Student: The target is a bacterial addiction module toxin of the HicA family, with this sequence: MTYTELTRKLRALGCEFMRPSRGSHEIWHNPRVNKSAAIPHHSGDIPKGTLHVILKQLKISREQIEKA

The starting design is an antibody Fv: VH: QVQLQQSGPRLVRPSQTLSLTCAISGDSVSDIDDRWSWIRQSPSRGLEWLGRTYYVSKWYNDYAVSVKSRITVNPDTSRNQFTLQLNSVTPEDTALYYCARLDVGLDSPAFDYWGQGTLVTVSS VL: QSALTQPASVSGSPGQSITISCTGTSSDPDIITSITWYQQHPDKAPKVLLYYVSRRASGVSSRFSGSKSGNTASLTISGLQAEDQADYHCSSFLGGGRFVFGGGTKLTVL

A model of the two together, with the target as the first chain:
């Protein structure tokens, strides 16, 4: 899953870009649970382990992201 | 061109409910990327964000802590508008009220379209 | 009180540069990195000048610039002109879908 695919799905689930962070990272926010995660913004697929951490931090299930 | 047109009474008595309407043209109140807010302005407190409504699979609200117990922001999809209700008002609620749009689909956390403003006085 | 503090007023003469500060009062160091600046003339709604501290909105003069240092964001207006006399507001995203504004700064052009 690329950055573009992930962030499109996150927006469909009500997450919002919050601010830039260090390096190529961006802070994205889930306002429904008041949780944030850093998302790397560079080309290519996001590693599966990194994606797992992002979704856990945002309190988004794999089922939710797959269906979005 | 997105335009926001406000309407509602300018004088409200203490303890009553302040109600304002924001009619939207050039956009949809149910657009998944839009966040629809009420913001007020007074000389003593400046600009103050009050709350928002938005649609992502269902309708959600977020409210400022200072007014959370008294505020409701509701969409009206059939009229393409959204409303503010602020209960139990006091003279401290006297302000110029704006509705505003924020588009989260853009790479910007900015309120880009505003209504014309409605000066609401809360007085006996 | 707001999580963002601005001076109540600043003044300058035509042709000078002035700076308006916006300081975070919370322990969140990230509140300053998403600062948006608005200009507001009398009887008008605010208009976006800058987002993400320093990125100019479309059509905004290069006389307006932004920076940050520590817990303070700054709006600088160079070559001050009479039409720059206005109120200036900073804002930021608080999390939980909420927003905050600074108290506003009245710029007087002398």
């Amino acid at each position: 899953m690329t950055y573009t695919e992930l962030t499109r799905k996150l927006r469909a689930l009500g997450c919002e870009f919050m601010r830039p962070s260090r390096g190529s990272h961006e802070i994205w926010h889930n306002p429904r649970v008041n949780k944030s995660a850093a998302i790397p913004h560079h080309s290519g697929d996001i590693p599966k382990g990194t994606l797992h951490v992002i979704l856990k931090q945002l309190k988004i299930s794999r089922e939710q992201i797959e269906k979005a | 061109q997105v335009q926001l047109q406000q309407s509602g009474p300018r004088l409200v008595r203490p303890s009553q409910t302040l109600s304002l309407t924001c009619a939207i043209s050039g956009d949809s109140v149910s657009d998944i990327d839009d966040r629809w807010s009420w913001i007020r302005q007074s000389p003593s407190r400046g600009l103050e964000w009050l709350g928002r409504t938005y649609y992502v699979s269902k309708w959600y609200n977020d409210y400022a802590v200072s007014v959370k117990s008294r505020i409701t922001v509701n969409p009206d999809t059939s009229r393409n508008q959204f409303t503010l209700q602020l209960n139990s008002v006091t003279p401290e609620d006297t302000a110029l009220y704006y509705c505003a749009r924020l588009d989260v689909g853009l790479d910007s956390p900015a309120f880009d379209y505003w209504g014309q403003g409605t000066l609401v006085t809360v007085s006996s | 009180q707001s999580a963002l503090t601005q001076p109540a007023s600043v003044s300058g003469s035509p042709g000078q540069s002035i700076t308006i500060s916006c300081t975070g009062t919370s322990s969140d160091p990230d509140i300053i990195t998403s600062i948006t600046w608005y200009q507001q003339h009398p009887d008008k709604a605010p208009k976006v000048l800058l987002y993400y501290v320093s990125r100019r909105a479309s059509g905004v003069s290069s006389r307006f610039s932004g920076s940050k240092s520590g817990n303070t964001a700054s709006l600088t207006i160079s070559g001050l002109q009479a039409e720059d006399q206005a109120d200036y507001h900073c804002s930021s995203f608080l999390g939980g879908g909420r927003f905050v504004f600074g108290g506003g700064t009245k710029l007087t052009v002398l």

How does it sit on the toxin?

Tutor: The structures and binding effects here are a model's predictions, presumably reasonable but not measured. Numbering runs sequentially along each chain.

On the VH side, Arg35 and Arg52 form salt bridges with target Glu16, and Val104 rests against that same glutamate. VH Ile32, Val56 and Tyr60 lie against target Ala12, Gly14 and Arg32, respectively. On the VL side, Asp30 pairs with target Arg19, Tyr52 covers target Phe17 and Pro20, and Phe93 meets target Met18 and His29. VL Gly96 adds backbone hydrogen bonds.

Student: What happens with VL Gly96→Lys?

Tutor: This CDR-L3 glycine makes its hydrogen bonds to target His29 and Asn34. The variant comes out behind the starting design in the prediction. Lysine keeps those bonds and leans on Asn34, while VL Ser34 gains contact with target Arg19, so the contacts don't explain the setback. Losing glycine's backbone freedom or adding a positive charge might carry a cost.

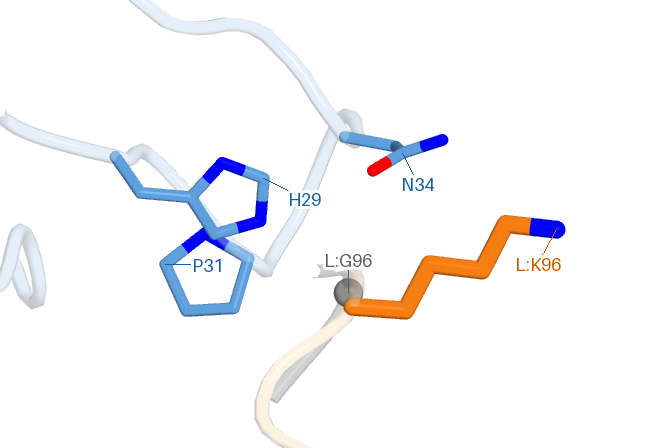
VL Gly96→Lys near target His29, Pro31 and Asn34, with the old side chain in gray, the new one in orange and target residues in blue. Here and below, any dashes link polar atoms that lie close in one sampled model; only those that persist from model to model count as bonds in the text.

Student: And VH Val56→Leu?

Tutor: Val56, in CDR-H2, sits against Gly14 in a target loop. Leucine is predicted to destabilize the complex. It touches the same glycine and finds no new partner. Because glycine offers essentially only backbone, the shorter valine may simply fit that surface better.

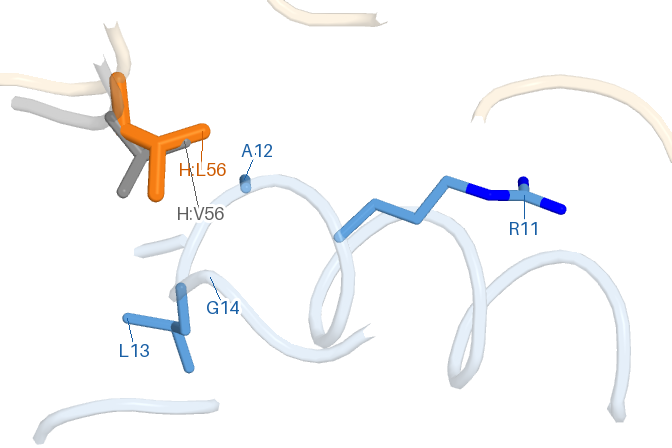
VH Val56→Leu beside target Arg11, Ala12, Leu13 and Gly14.

Student: What about VL Gly96→Leu?

Tutor: Again this replaces the glycine bonded to target His29 and Asn34, and it comes out behind in the prediction. The model cannot place the variant reliably, so there are no new contacts to interpret. The starting design remains the baseline, the design each variant is built on and compared with.

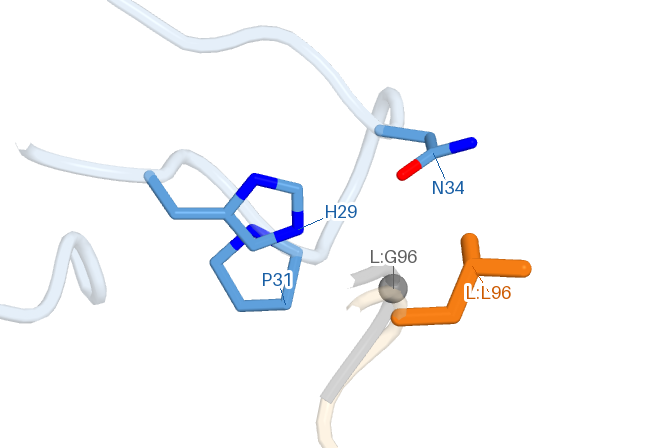
VL Gly96→Leu with target His29, Pro31 and Asn34.

Student: How does VL Pro29→Val fare?

Tutor: Pro29 lies in CDR-L1 and has no consistent contact with the toxin. The mutation is predicted to stabilize the complex, and it joins the baseline. Valine has no lasting contact either, so any benefit is probably indirect. Proline restricts the backbone, and removing it may let the loop present neighboring VL Asp30 more comfortably to target Arg19.

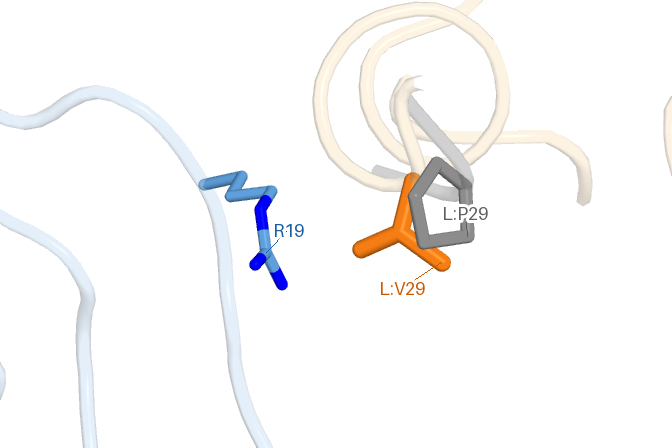
VL Pro29→Val, shown with target Arg19.

Student: What if VH Asp107→Leu and VL Gly97→Val are made together?

Tutor: Asp107 in CDR-H3 only grazes target Phe17, and Gly97 in CDR-L3 brushes target His29 and Pro31. In the prediction, the pair comes out behind the baseline.

Leucine does settle against target Phe17 and Trp28, sensible partners for a hydrophobic side chain, and VL Asp30 gains packing against target Arg19. But Val97 has no steady partner, and VL Thr33 loses its hydrogen bond to Arg19. The losses may outweigh the gains, though neither mutation can be blamed alone.

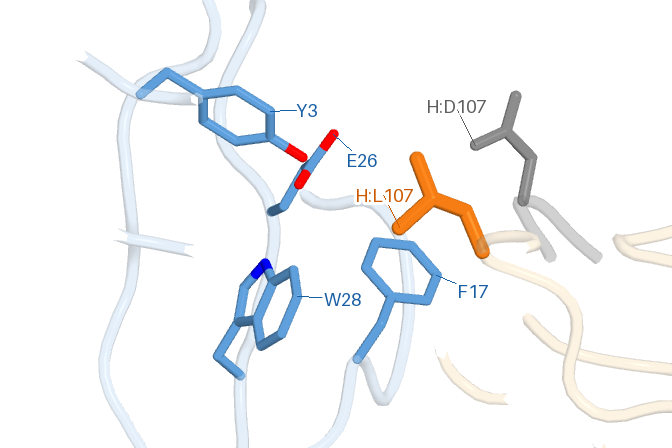
VH Asp107→Leu among target Tyr3, Phe17, Glu26 and Trp28.

Student: What does VH Tyr54→Trp do?

Tutor: This CDR-H2 tyrosine hydrogen-bonds to target Arg32. Tryptophan is predicted to destabilize the complex severely. No dependable binding arrangement emerges, so I can only infer a cause: tryptophan lacks the hydroxyl, and its larger ring system may not fit.

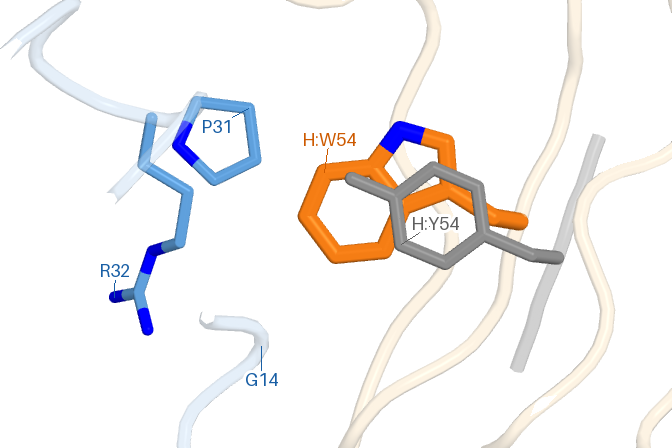
VH Tyr54→Trp near target Gly14, Pro31 and Arg32.

Student: And a smaller ring, VH Tyr54→His?

Tutor: The same bond to target Arg32 is at stake, and this variant also comes out far behind in the prediction. Its placement is likewise uncertain. Since both a larger and a smaller ring fare badly, excess bulk cannot be the whole explanation. The site may need tyrosine's particular shape and the reach of its hydroxyl.

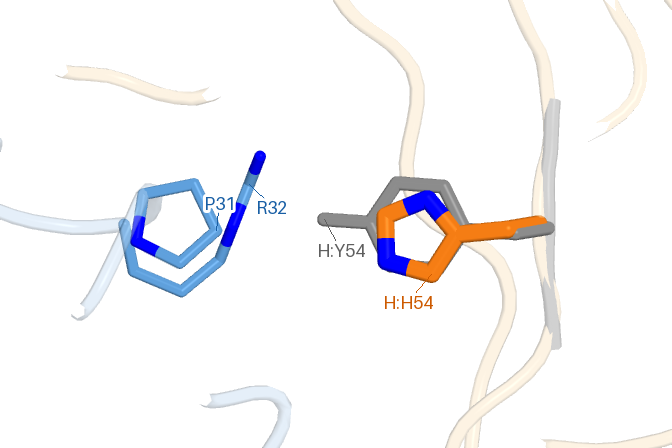
VH Tyr54→His, laid onto the earlier design's pose, with target Pro31 and Arg32.

Student: How about VH Asp33→Glu?

Tutor: Asp33 in CDR-H1 makes only glancing contact with Arg11, on a target helix. The prediction is essentially unchanged, and aspartate stays. Glutamate also just skims the arginine, so the extra length apparently does not produce a firm charge pair.

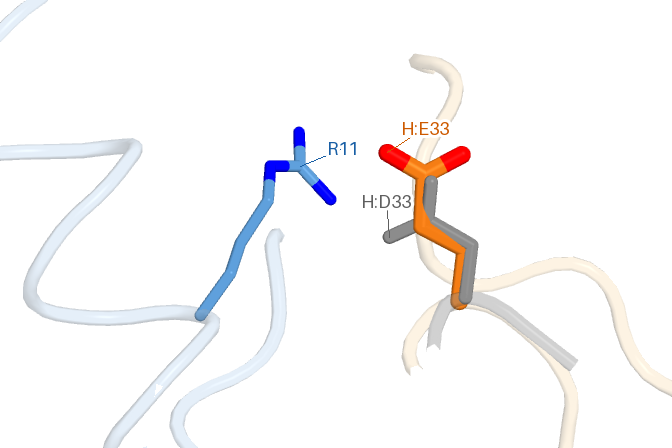
VH Asp33→Glu beside target Arg11.

Student: What comes of VL Thr33→Asp?

Tutor: Thr33, in CDR-L1, hydrogen-bonds to target Arg19. This variant comes out ahead in the prediction and becomes the baseline, carrying VL Val29 along. Aspartate lies against Arg19 and forms a salt bridge with it. An arginine can engage more than one carboxylate, so an acid here probably complements the one at VL Asp30.

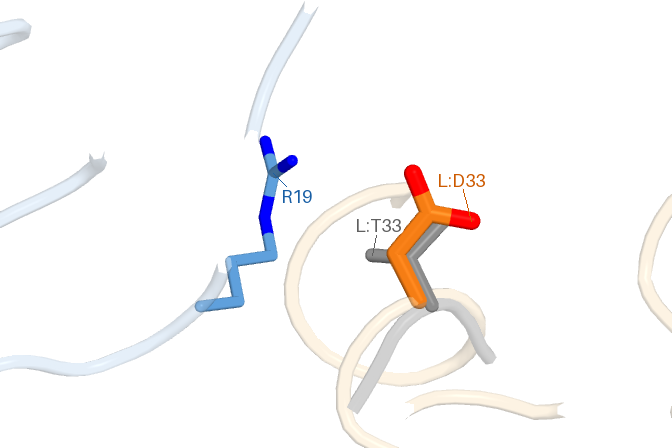
VL Thr33→Asp beside target Arg19.

Student: Suppose VL Asp33→Gly is combined with VL Ser34→Phe.

Tutor: Asp33 holds that salt bridge, while its neighbor Ser34 lightly touches target Met18 and Arg19. Together the mutations are predicted to destabilize the complex greatly. Phenylalanine presses against Met18 and Arg19, and on the other chain VH Asp33 gains a salt bridge to target Arg11. However, glycine hardly reaches Arg19, and VL Asp30 loses its contact with Met18. Losing the charge pair is a plausible cause, but a looser loop or crowding by the ring could also contribute.

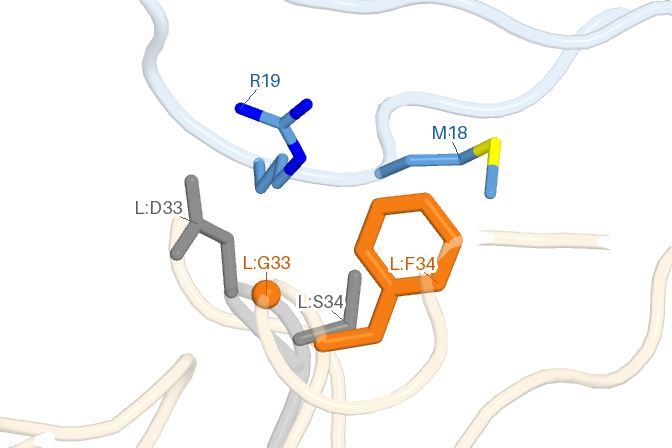
VL Asp33→Gly and VL Ser34→Phe with target Met18 and Arg19.

Student: And VH Val104→Lys with VL Asp30→Gly?

Tutor: Val104 in CDR-H3 rests on target Glu16, while Asp30 touches target Met18 and pairs with target Arg19. The combination comes out behind in the prediction. Lysine keeps the Glu16 contact and hydrogen-bonds to the backbone of target Phe17, but glycine retains only a faint touch on Arg19. Elsewhere, VH Ser57 gains a hydrogen bond to the backbone of target Ala12, and VH Val56 loses target Gly14. The missing salt bridge may matter, although the two mutations' effects cannot be separated.

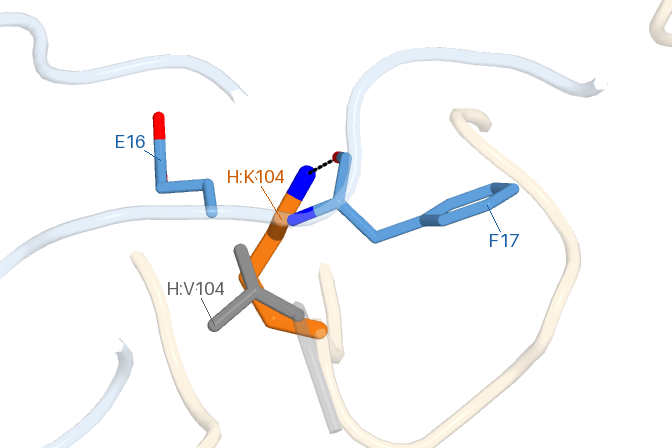
VH Val104→Lys near target Glu16 and Phe17.

Student: What about VH Leu102→Arg with VH Val104→Thr?

Tutor: Both lie in CDR-H3, where Leu102 has no regular target partner and Val104 contacts target Glu16. The pair is predicted to stabilize the complex, and both mutations enter the baseline.

Arg102 forms a salt bridge with Glu16, joining VH Arg35 and Arg52. Thr104 still rests on that glutamate and adds a backbone hydrogen bond to target Arg11. VL Tyr52 also gains contact with target Met18, including a hydrogen bond to its backbone. Better charge complementarity is a likely contributor, but the credit belongs to the pair.

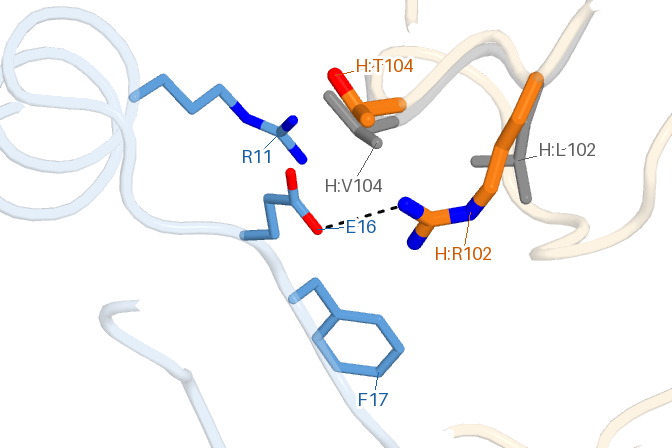
VH Leu102→Arg and VH Val104→Thr with target Arg11, Glu16 and Phe17.

Student: On that baseline, how does VL Gly96→Arg do?

Tutor: The glycine still bonds through its backbone to target His29 and Asn34. Arginine comes out far behind in the prediction. It preserves those bonds and lies along Asn34, but VL Tyr52 loses both its packing and its hydrogen bond with target Met18. Given the lysine result, positive charge may be unwelcome near target Arg32, perhaps shifting how VL sits.

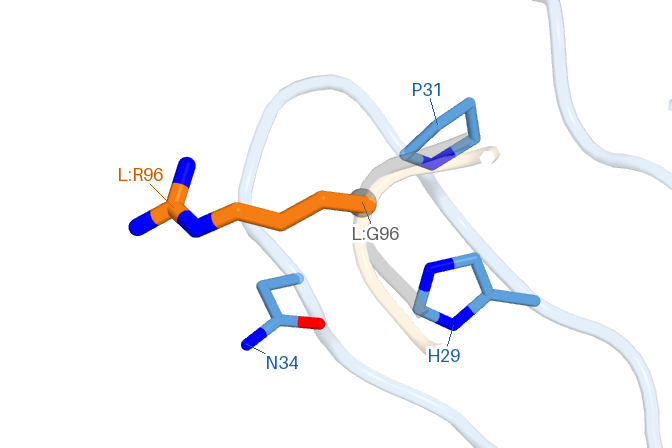
VL Gly96→Arg near target His29, Pro31 and Asn34.

Student: And VL Gly96→Trp?

Tutor: Starting from the same bonds to target His29 and Asn34, this variant comes out about level in the prediction, so glycine stays. Tryptophan keeps the bonds and spreads over target Arg32, Val33 and Asn34. Evidently the position can accommodate bulk. Perhaps replacing glycine has a cost that tryptophan's broad contact repays, whereas lysine, leucine and arginine fall short. Lysine and leucine appear on an earlier baseline, though, which weakens the comparison.

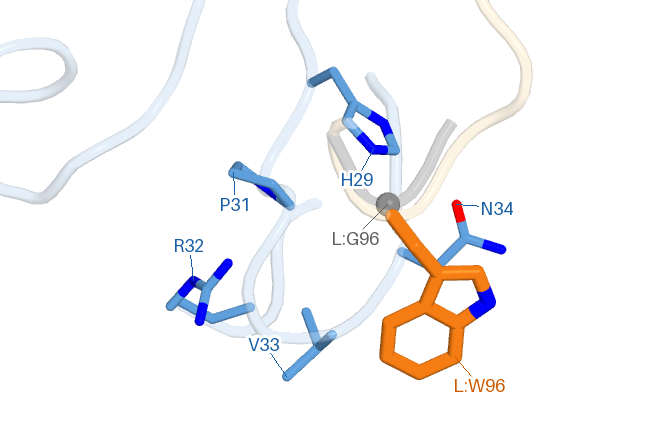
VL Gly96→Trp with target His29, Pro31, Arg32, Val33 and Asn34.

Student: What is the effect of VL Asp33→Gln?

Tutor: This aspartate is salt-bridged to target Arg19. Predicted stability hardly moves, and the baseline keeps aspartate. Glutamine stays against Arg19 and hydrogen-bonds to it. That tempers the charge explanation: what aspartate and glutamine share, and threonine lacks, is close packing alongside the polar bond.

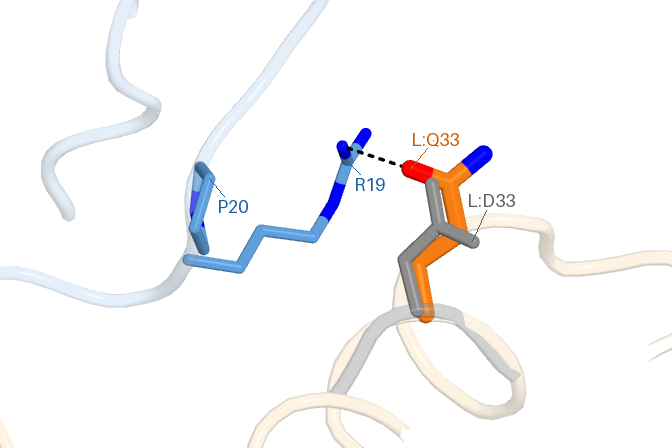
VL Asp33→Gln beside target Arg19 and Pro20.

Student: And VL Asp30→Asn?

Tutor: Asp30 touches target Met18 and forms a salt bridge with target Arg19. The variant comes out neither ahead nor behind in the prediction and is not kept. Asparagine retains the Met18 contact and hydrogen-bonds to Arg19, while VL Tyr52 loses its bond to the Met18 backbone. A neutral partner seems sufficient here, at least while VL Asp33 supplies a charge.

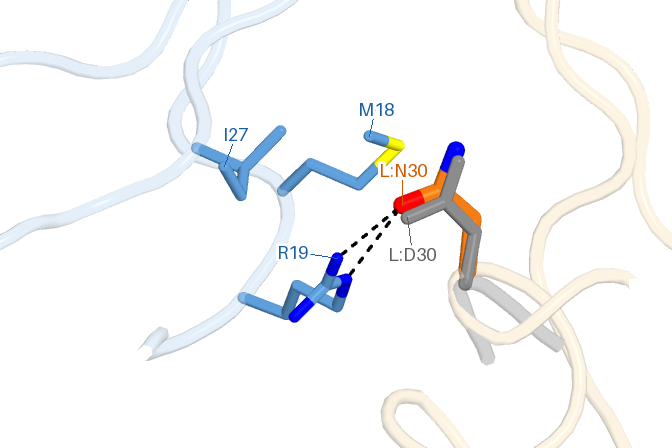
VL Asp30→Asn with target Met18, Arg19 and Ile27.

Student: Which design is best overall?

Tutor: It is the one carrying VL Pro29→Val, VL Thr33→Asp, VH Leu102→Arg and VH Val104→Thr. It comes out far ahead of the start in the prediction, with a confidently modelled interface.

Its sequence is: VH: QVQLQQSGPRLVRPSQTLSLTCAISGDSVSDIDDRWSWIRQSPSRGLEWLGRTYYVSKWYNDYAVSVKSRITVNPDTSRNQFTLQLNSVTPEDTALYYCARRDTGLDSPAFDYWGQGTLVTVSS VL: QSALTQPASVSGSPGQSITISCTGTSSDVDIIDSITWYQQHPDKAPKVLLYYVSRRASGVSSRFSGSKSGNTASLTISGLQAEDQADYHCSSFLGGGRFVFGGGTKLTVL

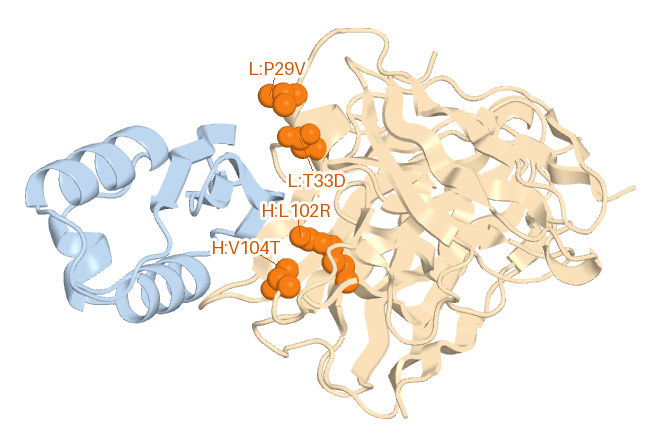
The whole final complex, with the target in pale blue, the binder in pale orange and side chains that differ from the start as orange spheres.

Student: So what does this target want from a binder?

Tutor: The predictions favor matching the chemistry of the target strand from Glu16 to Pro20. Around Glu16, they favor arginines at VH 35, 52 and 102, the last supported only together with VH Thr104. Around Arg19, they favor close-fitting polar side chains at VL 30 and 33. Acids suit both, and an amide is tolerated at either, though replacing both at once is untested. Nearby, valine is preferred to proline at VL 29.

Aromatic side chains fill out the modelled interface: VL Tyr52 lies along that strand, VL Phe93 meets target Met18 and His29, and VH Tyr60 meets target Arg32. VH 54 is best left as tyrosine, VH 56 as valine, and VL 96 as glycine, with tryptophan tolerated.

The predictions argue against lysine, arginine or leucine at VL 96, and against combinations that strip a partner of target Arg19 down to glycine. They also caution against adding contacts for their own sake, since several variants gain some and still come out behind.